Student: Which surface does this nanobody cover on its target, methenyltetrahydrofolate cyclohydrolase from Emiliania huxleyi?

Target: TPEAVLQLLQQRGVALAGSHALVIGRSRIVGSPLAAALLAADATVSVAHSRTKGLASLCRSADVIVSCAGYPGLVRGAWVKDGAAVVSVG

Starting nanobody: QVQLVESGGGLVQAGGSLRLSCVVSGSIFSEYTMGWYRQAPGKQRELVAAISDDGGTYYVDSVKGRFTISKDNAKKTVYLQMNSLKPEDTADYFCNLVNFDDLDDQVWGQGTQVTVSS

Here is the predicted structure of the unmutated complex.
């Protein structure tokens, strides 16, 4: 599934190298391996969890946001900068 | 250590309103994403609303337009204004940090019971 997310981002023309990618959720099966895959693609990766401070600010700074948390719509337009890619997994 | 004290629950007729409060102890309340959860008998606890560090809000569809989450950073208090209450809103209500995966460890308060009669 991390491979599917990277393929989707590539198909959308998202330039991962040098981008800030935010992964919300750090599960062993999805969030953590996705973060590793994004890092291997030369993204600067942030990984968020319940004790993350300033989640809205992190979302606003990100070029790519991947939500692994299972709360559809938690990441809303007010938290996403123009041109950012948002992908929900799960 | 973060401690959570919920209050404001009670018995109300359908169509009525209640305002829940949650006082959060701890030094960095304003920087977290806080949420209100509910748990009906025999059901799992579910997130119904969240408020981010900067005040952005999220609601599940079943409460959107009826519930409003807010906070007062000076009082370290999170609120849930519940309007147009329905019997299906009957549950124990809890506040906490928003949990993004099963590795997030949370300590729950006692909650506050909301009962909506028809």
């Amino acid at each position: 599934t991390p491979e599917a997310v990277l393929q989707l981002l590539q198909q959308r023309g998202v330039a991962l190298a040098g981008s800030h990618a935010l992964v919300i959720g750090r599960s062993r099966i999805v969030g953590s391996p996705l973060a590793a895959a994004l890092l291997a693609a030369d993204a600067t990766v942030s990984v968020a969890h319940s004790r993350t401070k300033g989640l809205a600010s992190l979302c606003r700074s990100a070029d790519v946001i991947v939500s692994c948390a299972g709360y559809p719509g938690l990441v809303r337009g007010a938290w996403v900068k123009d041109g950012a890619a948002v992908v929900s997994v799960g | 250590q973060v401690q959570l004290v919920e209050s404001g629950g009670g018995l109300v007729q359908a169509g009525g309103s209640l305002r829940l409060s949650c006082v959060v102890s701890g030094s960095i309340f304003s920087e977290y994403t806080m949420g209100w959860y509910r748990q009906a008998p025999g059901k799992q606890r579910e997130l119904v609303a969240a408020i981010s560090d900067d005040g952005g809000t999220y609601y599940v569809d079943s409460v959107k337009g009826r519930f409003t989450i807010s906070k007062d950073n000076a009082k370290k208090t999170v609120y849930l204004q519940m309007n147009s209450l329905k019997p299906e809103d009957t549950a124990d209500y809890f506040c906490n940090l928003v949990n993004f995966d099963d590795l997030d460890d949370q300590v729950w308060g006692q909650g506050t019971q909301v009962t909506v009669s028809s």

Tutor: Mostly loops, around target R26, H49 to G54 and Y71 to R76, plus helical residues including A56, R60 and W79. Numbering is sequential along each chain, not an antibody scheme. All structures and outcomes here are computed predictions, plausible but unverified by measurement.

Student: How does swapping the binder's residues to D53Y/D104P affect the bound state?

Tutor: It is predicted to be greatly destabilised. In the starting binder, D53 in CDR2 hydrogen-bonds to the target's L55 and A56 backbone, while D104 in CDR3 pairs with target R26 and bonds to S50. Both carboxylates go, and no reliable pose emerges.

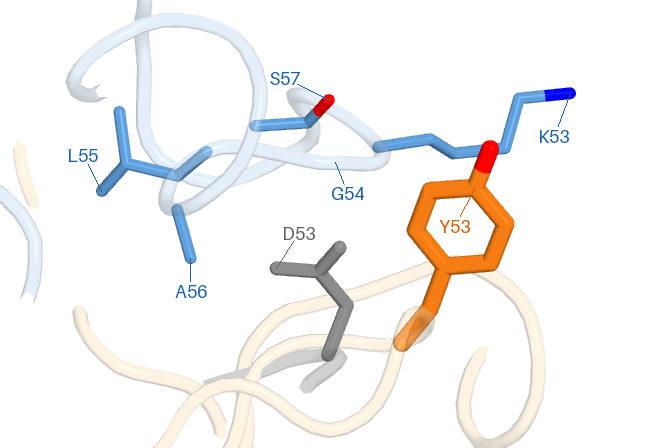
D53Y near target G54, L55 and A56, with the old side chain gray, the new orange and target residues blue. Each close-up shows one of several predicted models, with close polar atoms joined by dashes; a bond that most other predictions lack is treated as absent in the text.

Student: Would D54E/Y58Q bind less well than the starting design?

Tutor: Yes, far less well, by prediction. In CDR2, D54 forms a salt bridge with target R60, whereas the longer glutamate only grazes it. Q58 reaches the target's R76 backbone and W79 but loses tyrosine's contact with G73.

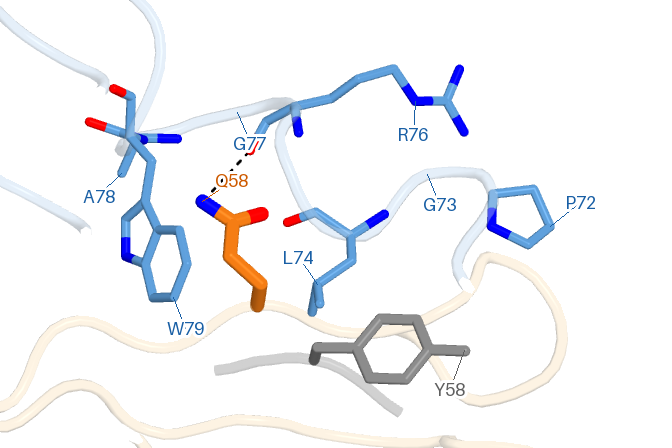
Y58Q near target G73, L74, R76 and W79.

Student: Is Y59W/L103F favourable for binding?

Tutor: Unfavourable, as modelled. Binder Y59 only brushes target R76, and tryptophan finds no lasting partner. In CDR3, L103 rests against target R26, while phenylalanine lies against S50 instead.

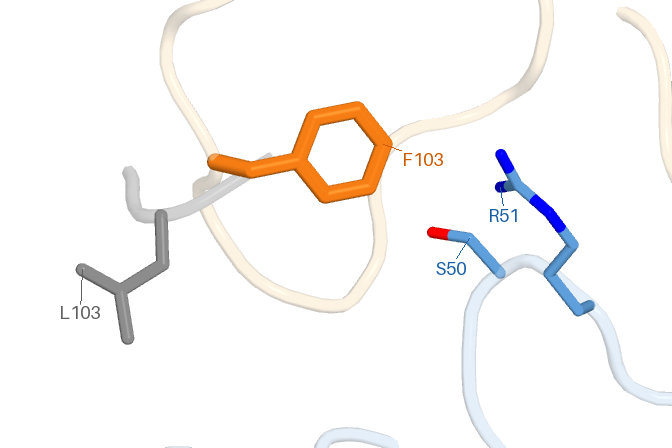
L103F near target S50 and R51, with the old binder laid onto the new pose.

Student: What does Y58F/L103H do to the complex?

Tutor: It is predicted to destabilise it. Without its hydroxyl, binder ring 58 moves from target G73 and L74 to Y71 and P72. H103 hydrogen-bonds to target R26, but binder D104 loses its salt bridge there, perhaps a poor trade.

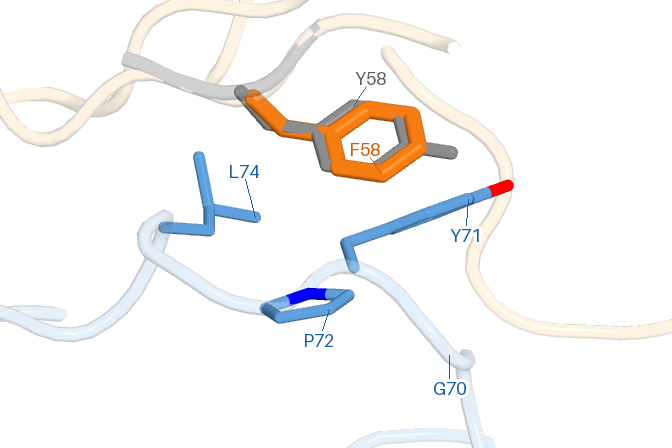
Y58F near target Y71, P72 and L74, with the old binder laid onto the new pose.

Student: Would V98L/N99V, in CDR3, weaken binding?

Tutor: No, it is expected to bind better, and becomes the best design so far. V98 touches target Y71; the longer leucine also reaches L74, plausibly burying more hydrophobic surface. Binder position 99 bonds to Y71 through its backbone, so valine keeps that link. The two swaps share the credit.

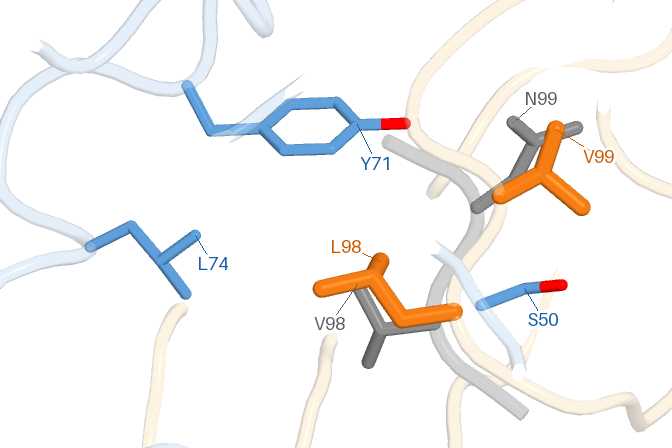
V98L/N99V near target Y71 and L74.

Student: Building on that, is D53K/F100L favourable?

Tutor: Strongly unfavourable, in the prediction. Lysine cannot accept hydrogen bonds as aspartate does, and binder position 53 loses its hold on the target's L55 and A56 backbone. L100 keeps most of phenylalanine's contacts, including target I24, H49 and A69, so I suspect the lysine more.

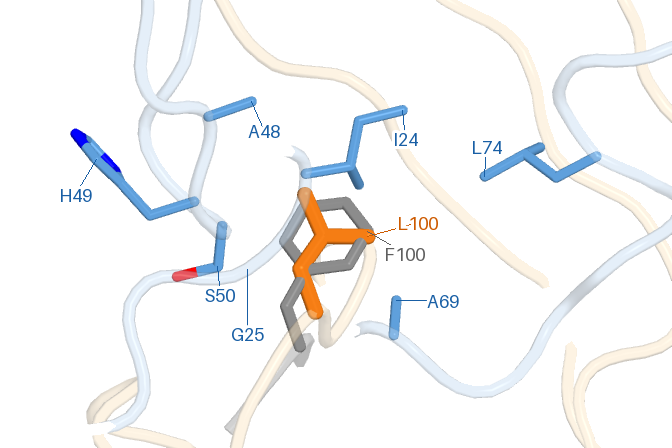
F100L near target I24, H49 and A69.

Student: How does V99F/F100P affect the bound state?

Tutor: It is heavily destabilised in the model, with no dependable pose. Proline removes the binder ring nestled against target I24 and H49, and may distort the neighbouring backbone that bonds to Y71.

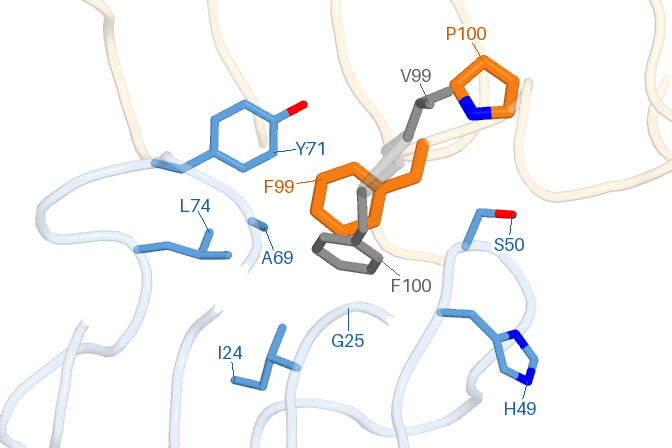
V99F/F100P near target I24, H49 and Y71, laid onto the earlier pose.

Student: Would L98K/D104E bind less well than the best design so far?

Tutor: Yes, far less well, the predictions say, and its placement is uncertain. Lysine brings charge where leucine meets target Y71 and L74. Glutamate keeps D104's charge but may be too long to engage both target R26 and S50.

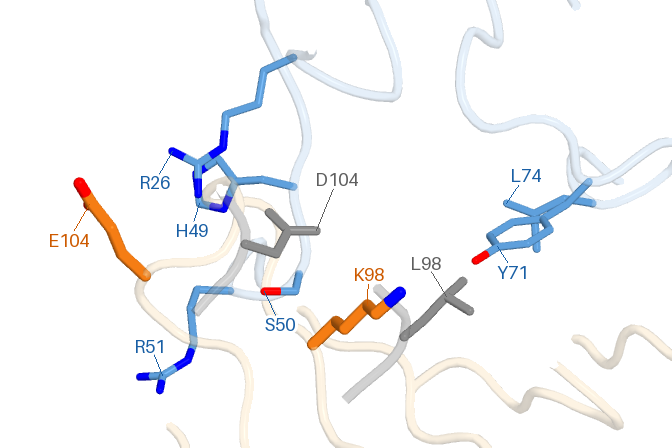
L98K/D104E near target R26, S50, Y71 and L74, laid onto the earlier pose.

Student: Does T33P/L98I help or hurt?

Tutor: It is expected to hurt badly, leaving no credible pose. Binder T33 hardly meets target L55, but proline could bend CDR1. Isoleucine branches earlier than leucine and may fit target Y71 and L74 poorly.

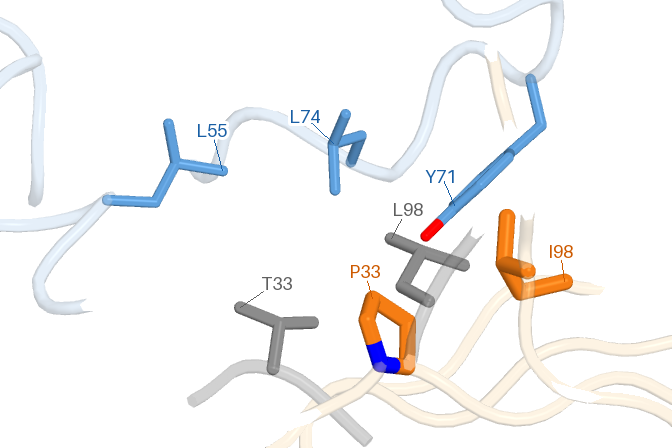
T33P/L98I near target L55, Y71 and L74.

Student: What is the impact of L98V/L103P?

Tutor: A large predicted destabilisation, with a shifted pose. V98 keeps target L74 but loses Y71. L103 both lies against target R26 and bonds to it through its backbone; proline, which lacks an amide hydrogen, holds no contact.

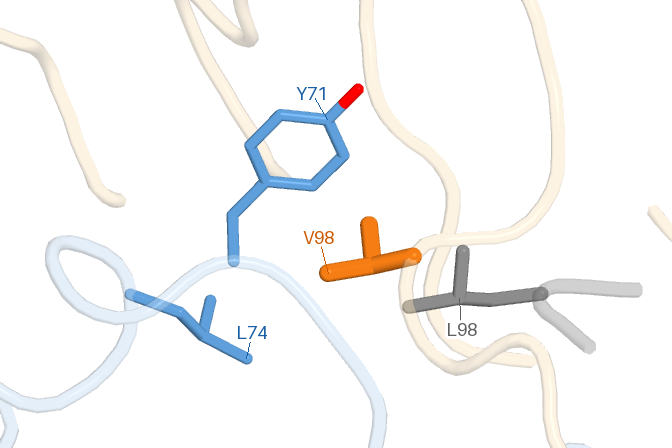
L98V near target Y71 and L74.

Student: Would Y32G/Y58N weaken binding?

Tutor: Yes, severely, as computed. Binder Y32 covers target R51 to K53, and Y58 covers Y71, G73 and L74. Smaller residues give up both broad rings, and no convincing pose remains.

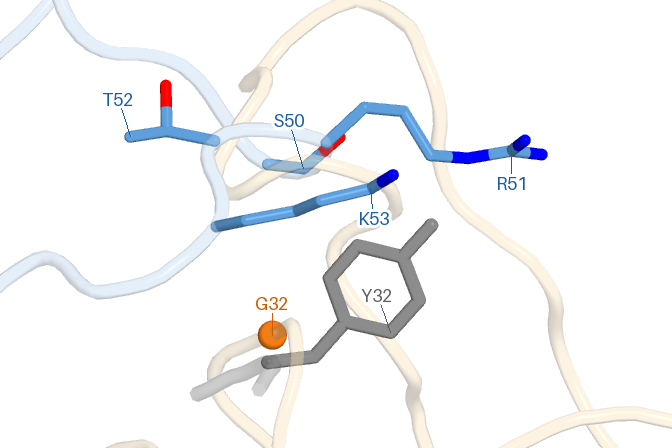
Y32G near target R51, T52 and K53, laid onto the earlier pose.

Student: Is I28W/Y58D favourable?

Tutor: Very unfavourable, by prediction, and the binder shifts. I28 in CDR1 only skims target K53, and tryptophan gains no stable contact. D58 touches target W79, abandoning the tyrosine's largely nonpolar patch, which probably suits a charge poorly.

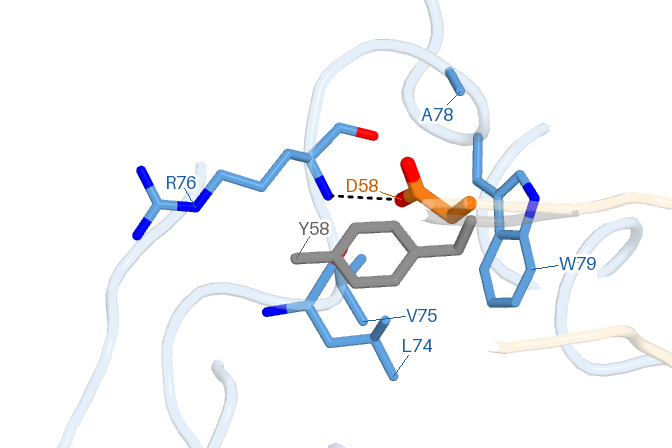
Y58D near target L74 and W79, with the old binder laid onto the new pose.

Student: How does I28D/E31Q affect the complex?

Tutor: It is predicted to stabilise it, making this the best design so far. Where isoleucine scarcely reaches target K53, D28 forms a salt bridge. Q31 keeps glutamate's contact with K53 and its backbone bond to target G54. The new charge pair is a plausible cause, though this round doesn't separate the swaps.

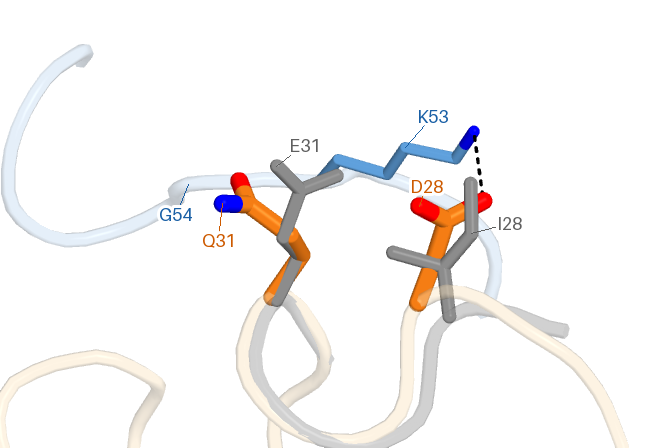
I28D/E31Q near target K53 and G54.

Student: From there, would Q31E/L103P bind less well?

Tutor: Yes, the model has it binding far less well. E31 retains glutamine's contacts, but P103 again lets go of target R26, and binder D104 loses its salt bridge to that arginine.

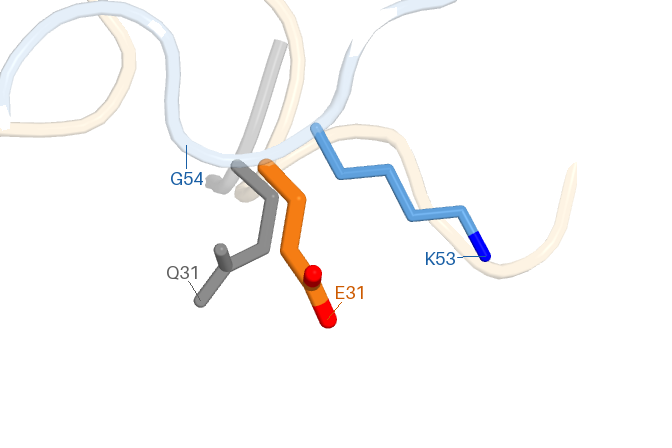
Q31E near target K53 and G54.

Student: Is D53A/L97Y good or bad for binding?

Tutor: Very bad, as predicted. Alanine cannot make D53's bonds to the target backbone, and neighbouring binder D54 loses target A56 and W79. In CDR3, L97 touches target S50 and R51, but the bulkier tyrosine keeps only R51.

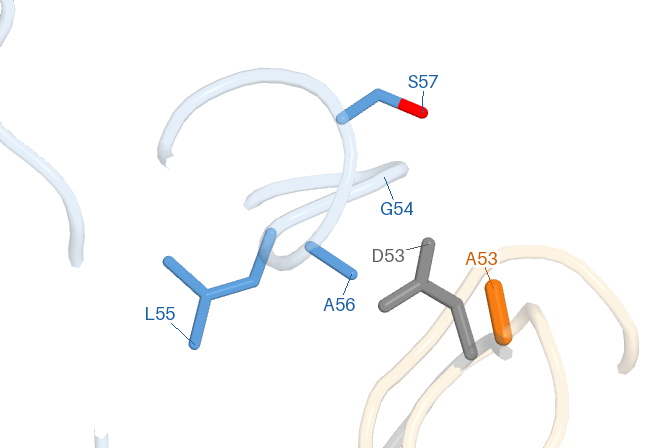
D53A near target G54, L55 and A56.

Student: What does S52V/L97G do to the bound state?

Tutor: It is greatly destabilised in the model, without a trustworthy pose. Valine may crowd target W79, where the binder's small S52 sits, and glycine removes leucine's contact with target S50 and R51.

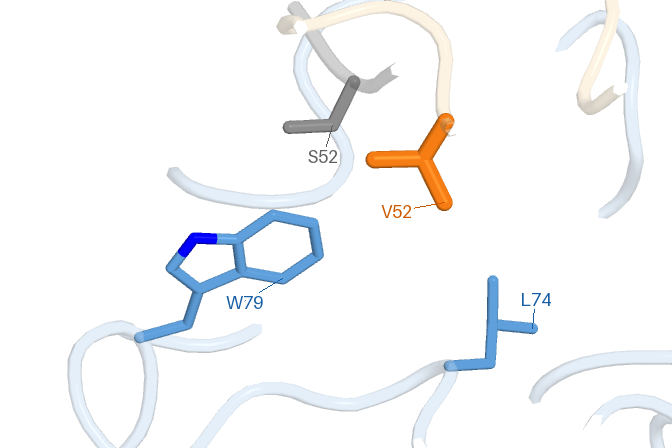
S52V near target L74 and W79.

Student: Would Q31E/L98V bind less well?

Tutor: Yes, less well, by prediction. V98 keeps target Y71 but loses L74, while binder position 31 shows no change in contacts. Each swap fares far worse when paired with L103P, which suggests that proline is costly.

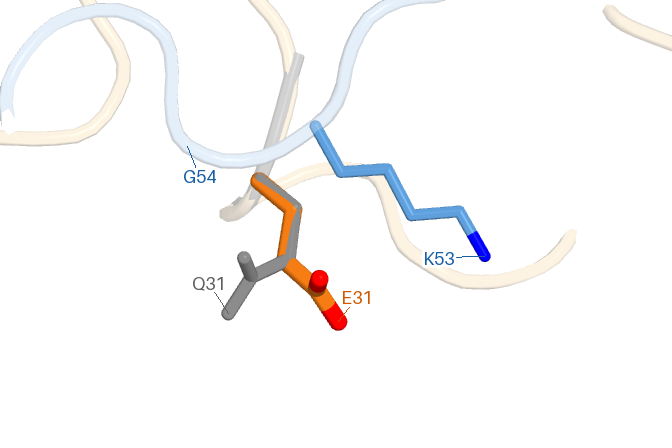
Q31E near target K53 and G54.

Student: Is Q31E/L98F favourable?

Tutor: Strongly unfavourable, as computed. E31 again keeps its contacts, and F98 touches target Y71 and L74 as leucine does. Yet binder V99 loses its bond to Y71, and L103 and D104 lose contacts with target R26. With the same Q31E, valine costs less, so the ring probably displaces CDR3.

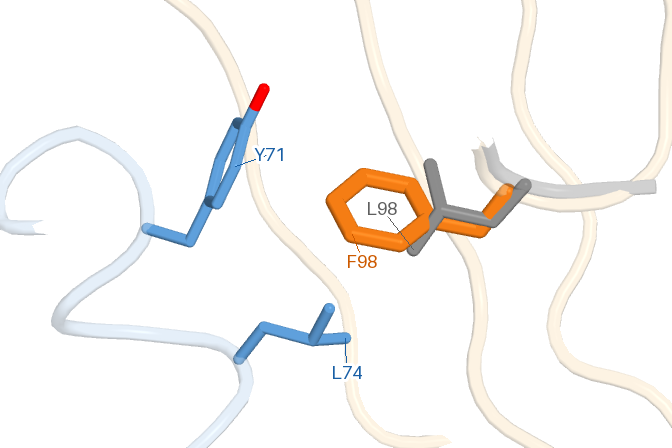
L98F near target Y71 and L74.

Student: Which design is best overall?

Tutor: The one carrying I28D/E31Q/V98L/N99V. It is predicted to bind better than the start, with a moderately confident interface.

Its sequence: QVQLVESGGGLVQAGGSLRLSCVVSGSDFSQYTMGWYRQAPGKQRELVAAISDDGGTYYVDSVKGRFTISKDNAKKTVYLQMNSLKPEDTADYFCNLLVFDDLDDQVWGQGTQVTVSS

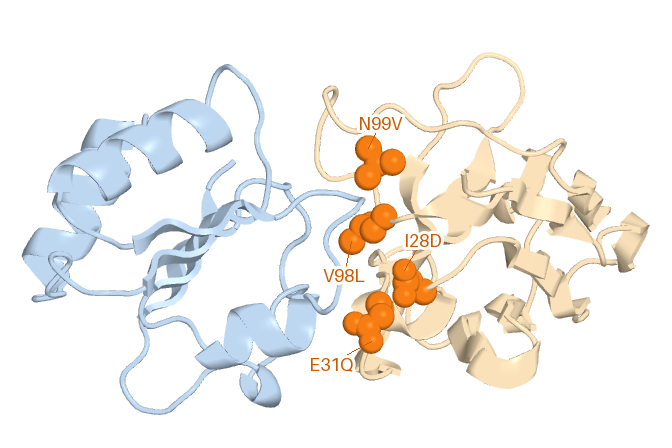
The final complex, target pale blue and binder pale orange, with side chains that differ from the start as orange spheres.

Student: So what does this target want from a binder?

Tutor: The predictions favour short acidic side chains: binder D28 at target K53, D54 at R60, D104 at R26 and S50, and D53 against the L55 and A56 backbone. They favour binder rings at 32, 58 and 100, covering the target's R51 loop, L74 patch and I24 region respectively. Leucine suits binder 98, spanning target Y71 and L74, as well as 97 and 103, with Q31 and V99 supplying backbone bonds.

They disfavour prolines in these binder loops, replacing the aspartates, shrinking the rings, and changing leucine 98's size, shape or charge. Since swaps come in pairs, each single-position preference remains an inference.